# Reading a nanobody interface with a CopG family protein

The starting design is a 113-residue nanobody (VHH) that lies along a strand near the C-terminus of its target, a ribbon-helix-helix CopG family protein from Micromonospora. Every structure and binding change here is computed, not measured in a laboratory.

Target: MTEASSALTKVTVNLIPRGVDALERACARTRDTKTDTINRAIVVHALVLELVERGGGHLTVRHPNGSIERVHLL

Starting design: DVQLQASGGGSVQAGGSLRLSCVASQNIDDLDEIGWYRQVPGSQRERVALIAAIFAIYAGSVEGRFTISRDNAKNSIYLQMNNLKPEDSAVYYCRAKKGREYWGQGTQVTVSS

Modelled complex:
Amino acid sequence: MTEASSALTKVTVNLIPRGVDALERACARTRDTKTDTINRAIVVHALVLELVERGGGHLTVRHPNGSIERVHLL
Amino acid sequence: DVQLQASGGGSVQAGGSLRLSCVASQNIDDLDEIGWYRQVPGSQRERVALIAAIFAIYAGSVEGRFTISRDNAKNSIYLQMNNLKPEDSAVYYCRAKKGREYWGQGTQVTVSS
């Protein structure tokens, strides 16, 4: 990948301690950089929002034993 | 260690409502998850509703009737139980996870037909 600075947007944020812990656990699991992990998390979150809307306000999880759970965004 | 105190149980007729409360010894946002389980004598505890990160997750049997909520200022979660049915009768337990599991004392909910 070329270093095309015009293709990137800089955002400065403060992470709460729980966010730092989650970022570190994710980085350790996948061995990705913090930057890659944050970008992936943002894209995943946007997809979850869209899927919940398509699902009528929730997602449905079917467990292997046949039980069902409904997942709502807070 | 996380300490949990549950309250709000009682007896109601079918179709009635109850609100359970659970006070934690630390901020709800510091927990991996927190929520409600219930147990009928002779059975294992079953998950009813919980908060994990940005999600509220409900057992299918209570979805639409029960609502879990949190109040971080009071280190508390609540379970609003509407349209109660006799099969909702159980001891309800508050449970939190922060690395390991922590359980509160149960509060009895009894729904008569």

Numbering is sequential along each chain, and residues are the binder's unless marked as the target's.

Ile54, Ala56 and Tyr58 in CDR2, with framework Gly60, form backbone-to-backbone hydrogen bonds with target Leu74, His72, Arg70 and Ile68, respectively. Between them, Phe55 rests against target Val48, Val71 and Leu73, and Ile57 against target Glu69 and Val71. From the framework, Arg47 makes a salt bridge with target Glu69, and Glu63 meets target Arg70 and His72. In CDR1, Asp29 reaches Arg18 on a target helix.

Each variant makes one or two swaps in the best design so far, called the template.

## 1. Positions 53 and 97

Q: How does predicted binding shift, if at all, with glycine in place of Ala53 and glutamate in place of Lys97?

A: It doesn't shift appreciably. In CDR2, Ala53 only grazes target Leu74, and glycine grazes that residue and target Arg18. Position 97, in CDR3, makes no lasting contact with either charge. Neither swap is kept.

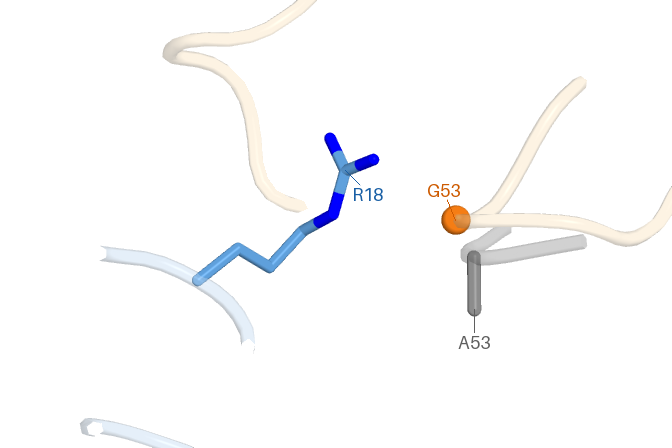
Glycine in place of Ala53 near target Arg18, with the old side chain gray, the new orange and the target's residues blue. Here and below, any dashes link polar atoms that lie close in one sampled model; the text counts only contacts that most of the models share.

## 2. Position 97

Q: Should we expect tryptophan in place of Lys97 to leave binding intact, or change it?

A: Leave it intact, by prediction. Like the lysine, the large ring finds no steady partner on the target. The template stays.

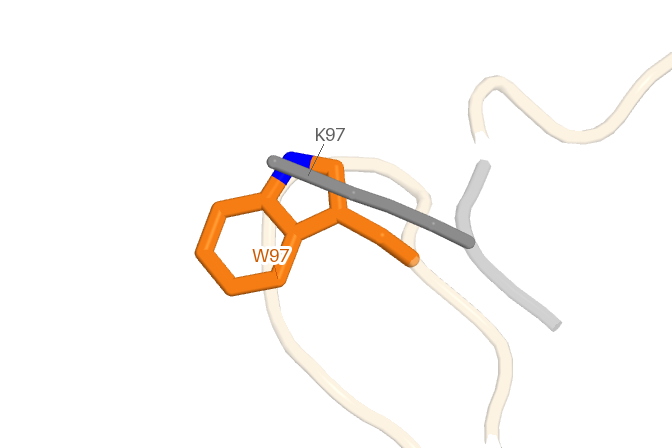
Tryptophan in place of Lys97, with no target residue close enough to draw.

## 3. Positions 54 and 57

Q: Which label fits lysine in place of Ile54 with leucine in place of Ile57: beneficial, detrimental or neutral?

A: Strongly detrimental to predicted binding. Ile54 lies against target Leu73, and Ile57 against target Glu69 and Val71. The variant cannot be placed reliably, so its contacts are unknown. A charge beside a nonpolar patch, or the loss of two strand-favoring isoleucines, might disturb the pairing. Both swaps are dropped.

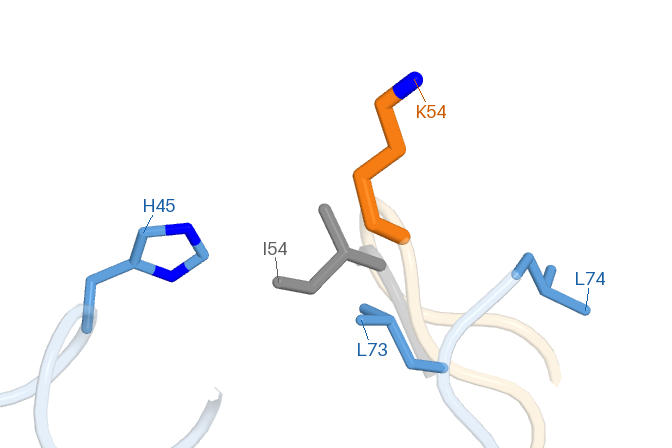
Lysine in place of Ile54, with target His45, Leu73 and Leu74.

## 4. Position 29

Q: Can you tell how modelled binding shifts with glutamate in place of Asp29?

A: It hardly shifts. Asp29 has a backbone hydrogen bond to target Arg18, which the longer glutamate merely brushes. That bond seems dispensable, and the template stands.

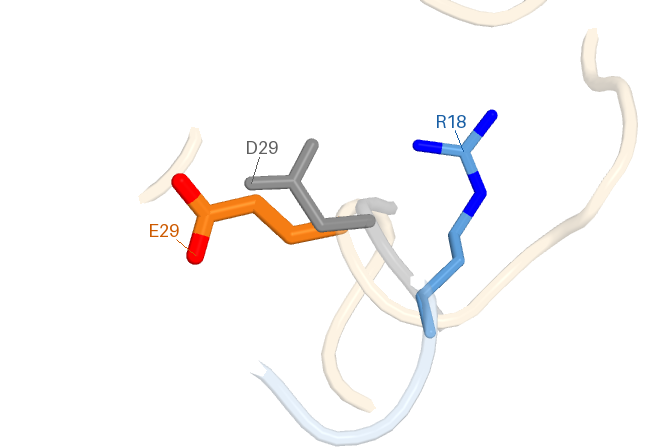
Glutamate in place of Asp29, with target Arg18.

## 5. Positions 32 and 52

Q: Should tyrosine in place of Asp32 and aspartate in place of Ala52 leave predicted binding intact, or change it?

A: Change it, for the better. Neither original residue holds the target. Now Tyr32 in CDR1 lies against target Arg18 and Arg25 and hydrogen-bonds to target Asp21, while Asp52 in CDR2 forms a salt bridge with target Arg18. A ring and an acid plausibly both suit this helix's arginines, though their shares cannot be separated. Ile54 and Phe55 lose some packing, yet this variant becomes the template.

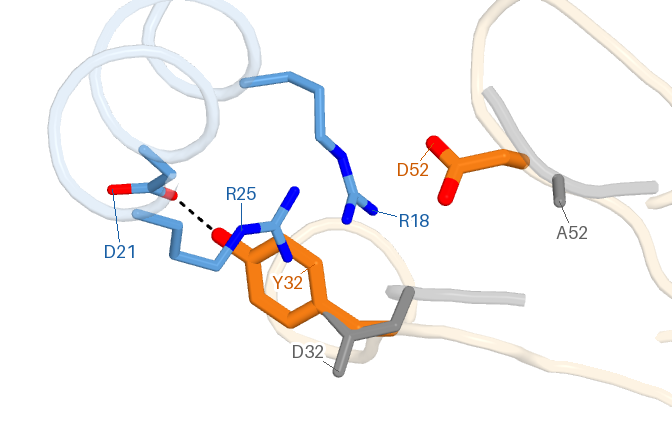
Tyrosine in place of Asp32 and aspartate in place of Ala52, with target Arg18, Asp21 and Arg25.

## 6. Positions 53 and 55

Q: Is asparagine in place of Ala53 with leucine in place of Phe55 beneficial, detrimental or neutral?

A: Neutral, as computed. Asn53 settles against target Arg18, which alanine only skims, to no evident benefit. Phe55 now sits loosely beside target residues 71 to 74, and leucine does likewise. Neither swap is carried forward.

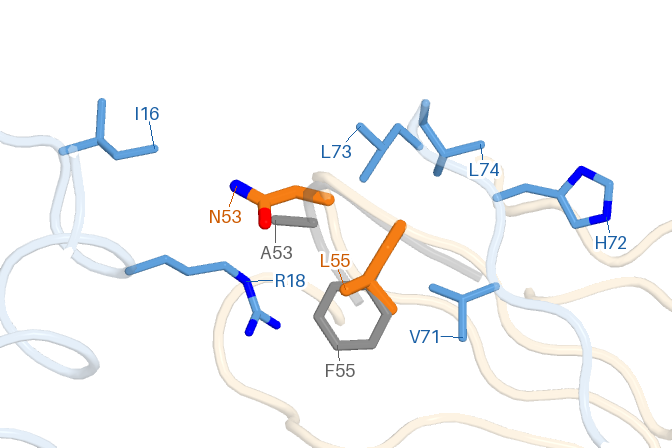
Leucine in place of Phe55 and asparagine in place of Ala53, with target Ile16, Arg18 and Val71 through Leu74.

## 7. Positions 57 and 59

Q: Which way, if any, does predicted binding shift with serine in place of Ile57 and valine in place of Ala59?

A: It shifts downward. Serine still meets target Glu69 and Val71 and adds a hydrogen bond to the former, while position 59 stays marginal. Phe55 regains packing, but Asp52 loses its salt bridge to target Arg18. That loss, or the smaller nonpolar surface at 57, may be the cost. The template is unchanged.

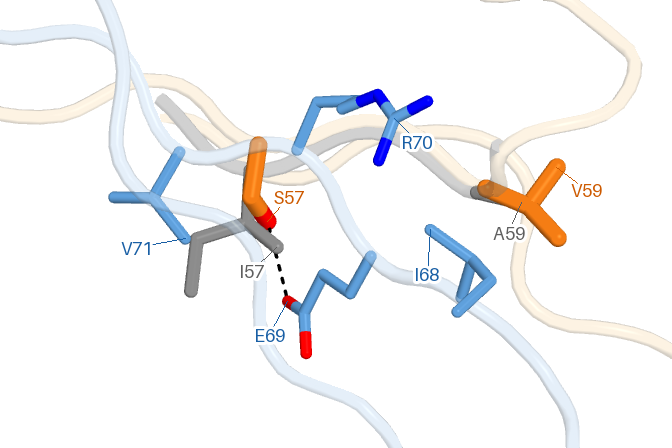
Serine in place of Ile57 and valine in place of Ala59, with target Ile68 through Val71.

## 8. Positions 32 and 52

Q: Would you expect aspartate in place of Tyr32 and phenylalanine in place of Asp52 to leave binding intact, or change it?

A: Change it, for the worse, in the prediction. Tyrosine's broad hold on the helix shrinks to a backbone hydrogen bond with target Arg18, and Phe52 offers nothing to replace the salt bridge. Asp29 also loses its hydrogen bond. Renewed packing by Ile54 and Phe55 apparently cannot compensate, so Tyr32 and Asp52 stay.

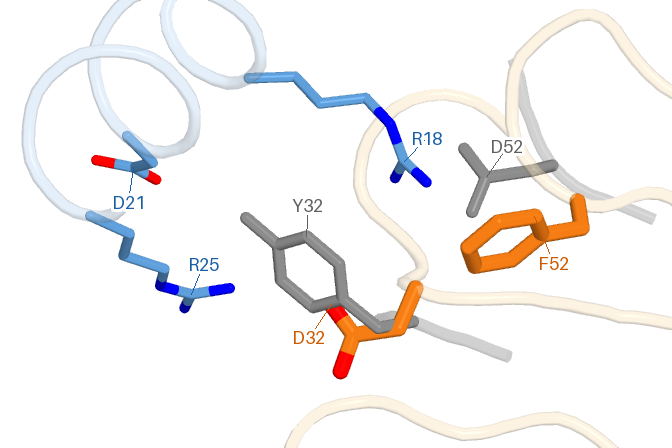
Aspartate in place of Tyr32 and phenylalanine in place of Asp52, with target Arg18, Asp21 and Arg25.

## 9. Positions 29 and 57

Q: How would you label glycine in place of Asp29 with histidine in place of Ile57: beneficial, detrimental or neutral?

A: Detrimental, with a large predicted loss. No trustworthy arrangement of the complex emerges. Since Asp29's hydrogen bond looks expendable in variant 4, suspicion falls on the polar ring replacing isoleucine beside target Val71, although glycine could also loosen CDR1. Both swaps are discarded.

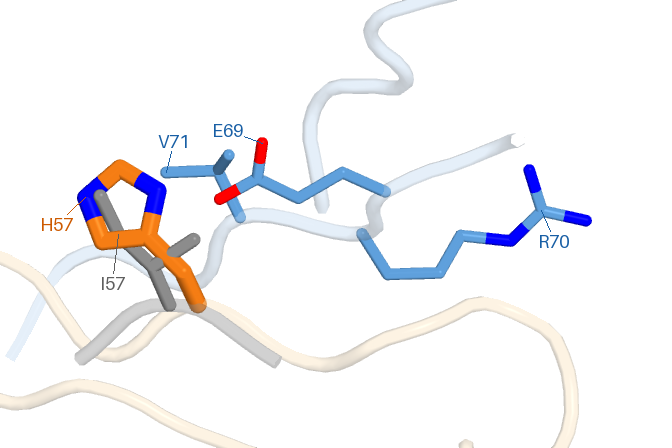
Histidine in place of Ile57, with target Glu69, Arg70 and Val71.

## 10. Positions 52 and 58

Q: How does computed binding shift, if at all, with asparagine in place of Asp52 and glycine in place of Tyr58?

A: It shifts downward. Uncharged asparagine cannot keep the salt bridge to target Arg18. Glycine retains the backbone bond to target Arg70 but has no ring to lay against target His72. Asp29, Tyr32 and Glu63 lose contacts too. Either swap could be responsible, and neither is kept.

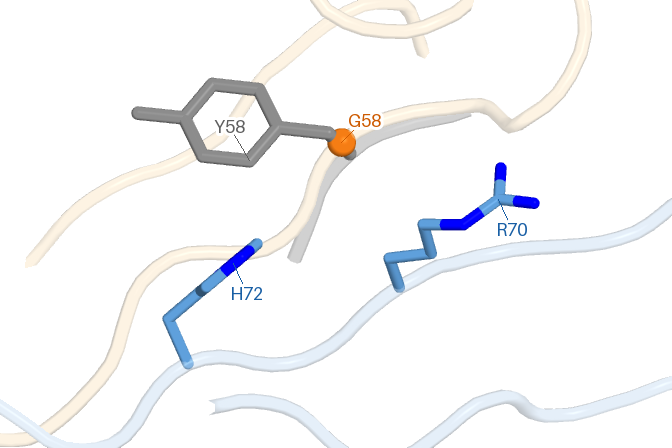
Glycine in place of Tyr58, with target Arg70 and His72.

## 11. Position 32

Q: Does phenylalanine in place of Tyr32 leave predicted binding intact, or change it?

A: It leaves it essentially intact. The hydrogen bond to target Asp21 and the contact with target Arg25 go, but the ring rests against target Arg18 and Asp21. This suggests that the ring matters more than the hydroxyl. The template keeps tyrosine.

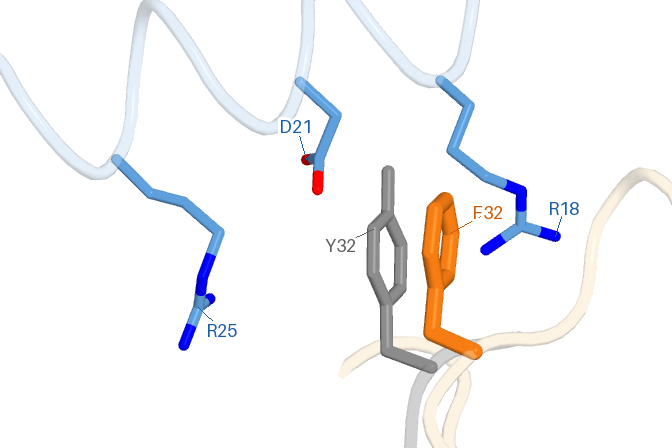
Phenylalanine in place of Tyr32, with target Arg18, Asp21 and Arg25.

## 12. Position 54

Q: Which label suits phenylalanine in place of Ile54: beneficial, detrimental or neutral?

A: Beneficial, as modelled. In this template, Ile54 offers only its backbone bond to target Leu74. Phenylalanine preserves that bond and reaches target Ile16, probably burying nonpolar surface that the shorter isoleucine misses. Phe54 joins the template.

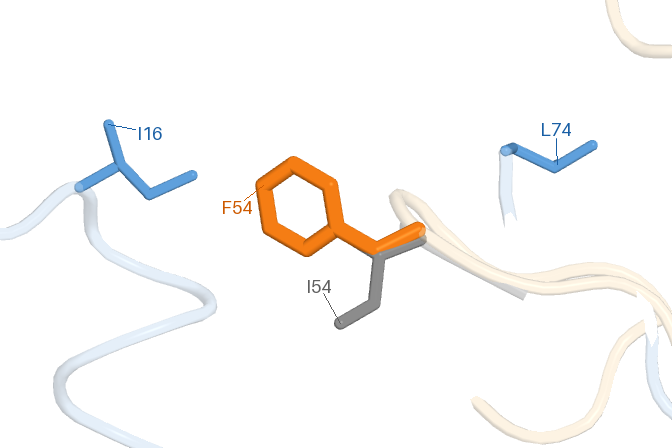
Phenylalanine in place of Ile54, with target Ile16 and Leu74.

## 13. Positions 51 and 55

Q: Does predicted binding shift with valine in place of Ile51 and tyrosine in place of Phe55?

A: It stays about level. In CDR2, the smaller valine gives up close contact with target Leu74, and Tyr55 skims the target strand much as phenylalanine does. Ala53 gains contact with target Arg18. The template holds.

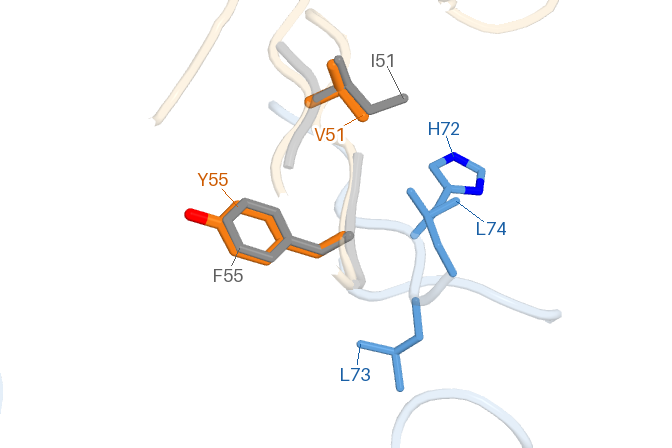
Tyrosine in place of Phe55 and valine in place of Ile51, with target His72, Leu73 and Leu74.

## 14. Positions 55 and 57

Q: Should we expect proline in place of Phe55 and valine in place of Ile57 to leave binding intact, or change it?

A: Change it, much for the worse, by prediction. Position 55 remains loosely engaged and valine still meets target Glu69 and Val71, but Phe54 loses target Ile16. These contacts hardly explain so large a drop. Proline may strain the paired backbone, though valine cannot be cleared. Both swaps are rejected.

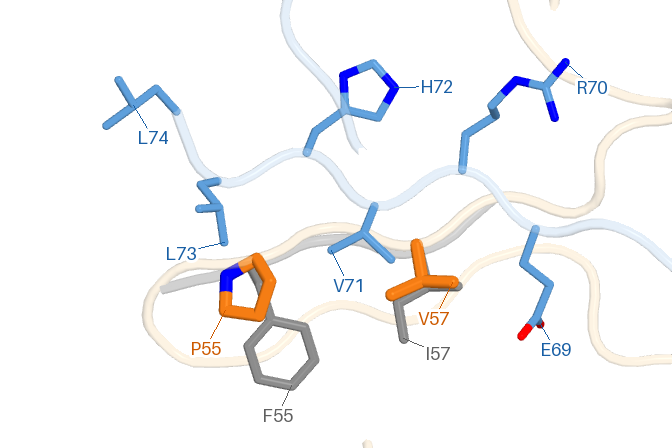
Valine in place of Ile57 and proline in place of Phe55, with target Glu69 through Leu74.

## 15. Position 32

Q: Is glutamate in place of Tyr32 beneficial, detrimental or neutral?

A: Detrimental to predicted binding. Tyrosine covers target Arg18, Asp21 and Arg25, whereas glutamate holds none of them, and neighboring Leu31 loses a backbone hydrogen bond to target Arg18. Despite the nearby arginines, an acid seems a poor substitute for a ring, perhaps because target Asp21 repels it. Tyr32 remains.

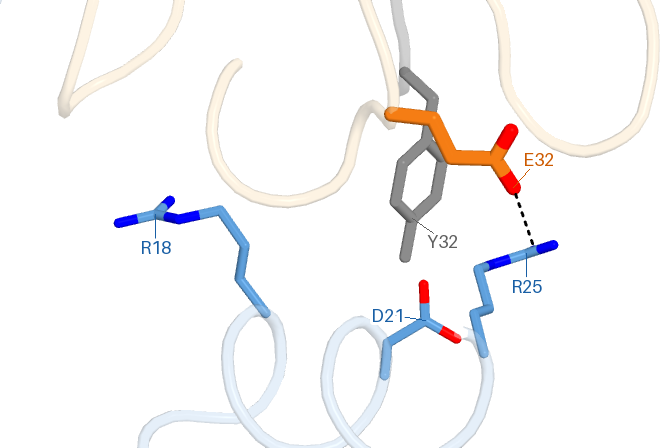
Glutamate in place of Tyr32, with target Arg18, Asp21 and Arg25.

## 16. Positions 29 and 51

Q: How does modelled binding shift, if at all, with threonine in place of both Asp29 and Ile51?

A: It scarcely shifts. Position 29 loses its faint touch on target Arg18, and position 51 loosens from target Leu74. Leu31 and Tyr32 shed hydrogen bonds, and Lys97 approaches the similarly charged target Arg25. The contacts do not explain why this costs so little. Neither swap is adopted.

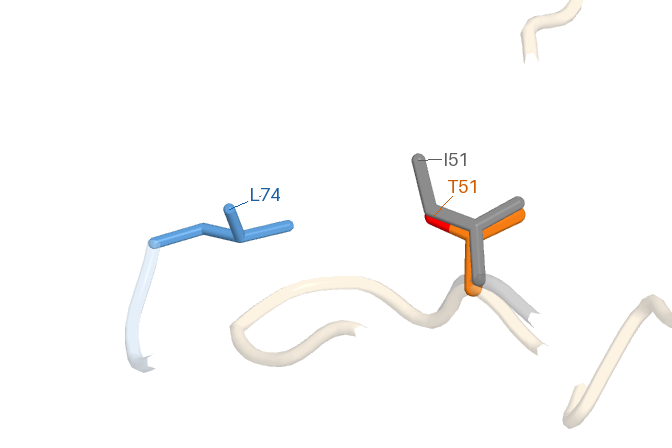
Threonine in place of Ile51, with target Leu74.

## 17. Positions 58 and 97

Q: Should tryptophan in place of both Tyr58 and Lys97 leave predicted binding intact, or change it?

A: Change it, for the better. Trp58 keeps the backbone bond to target Arg70 but loses tyrosine's contact with target His72. Unlike lysine, Trp97 engages the helix, hydrogen-bonding to target Asp21 and leaning on target Arg25. Glu33 gains salt bridges to target Arg18 and Arg25, and Asp52 fits closer against the former, while Leu31, Tyr32 and Ile51 give up some contacts.

Removing a positive charge near arginines may help. Yet Trp97 alone is neutral in variant 2, so any benefit from it presumably depends on Trp58 or the intervening swaps. Both tryptophans are kept.

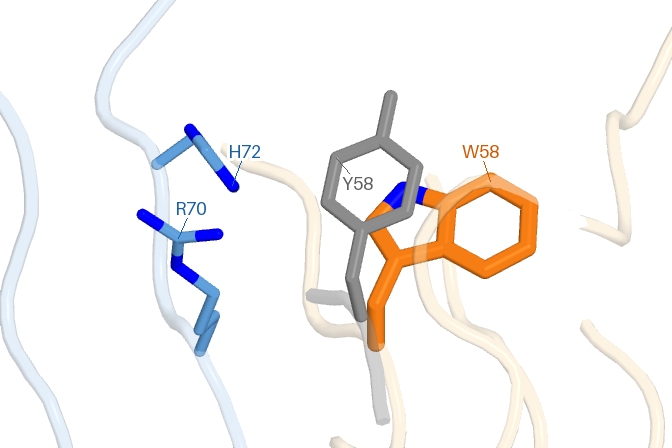
Tryptophan in place of Tyr58, with target Arg70 and His72.

## What this target wants

Variant 17 is the best design overall, carrying Tyr32, Asp52, Phe54, Trp58 and Trp97. Its interface is confidently modelled, and its predicted binding is far better than the starting design's.

Final design: DVQLQASGGGSVQAGGSLRLSCVASQNIDDLYEIGWYRQVPGSQRERVALIDAFFAIWAGSVEGRFTISRDNAKNSIYLQMNNLKPEDSAVYYCRAWKGREYWGQGTQVTVSS

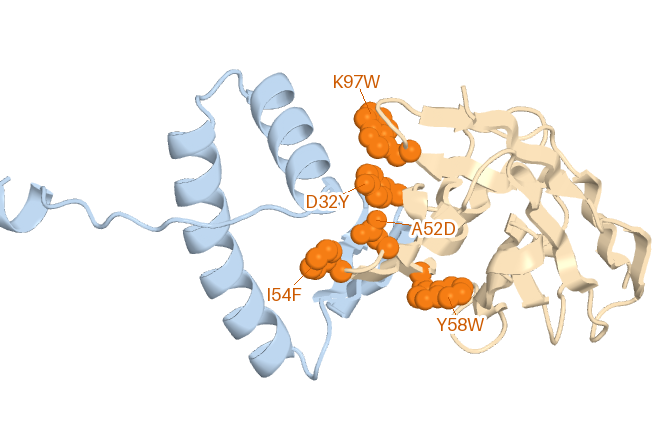
The whole final complex, with the target pale blue, the binder pale orange and side chains that differ from the start as orange spheres.

Along the target strand, the predictions favor backbone pairing through positions 54, 56, 58 and 60, flanked by salt bridges from Arg47 and Glu63. They prefer phenylalanine at 54, reaching target Ile16, and appear to favor isoleucine at 57 and a large aromatic at 58.

At the target helix, they favor an aromatic ring at 32 and aspartate at 52 facing target Arg18, joined in the best design by Glu33 and Trp97. Positions 29, 51, 53 and 55 tolerate modest changes.

The predictions argue against an acid at 32. They also warn against lysine at 54, proline at 55, glycine at 58, removing the charge at 52 and replacing Ile57, although each of those warnings comes from paired swaps.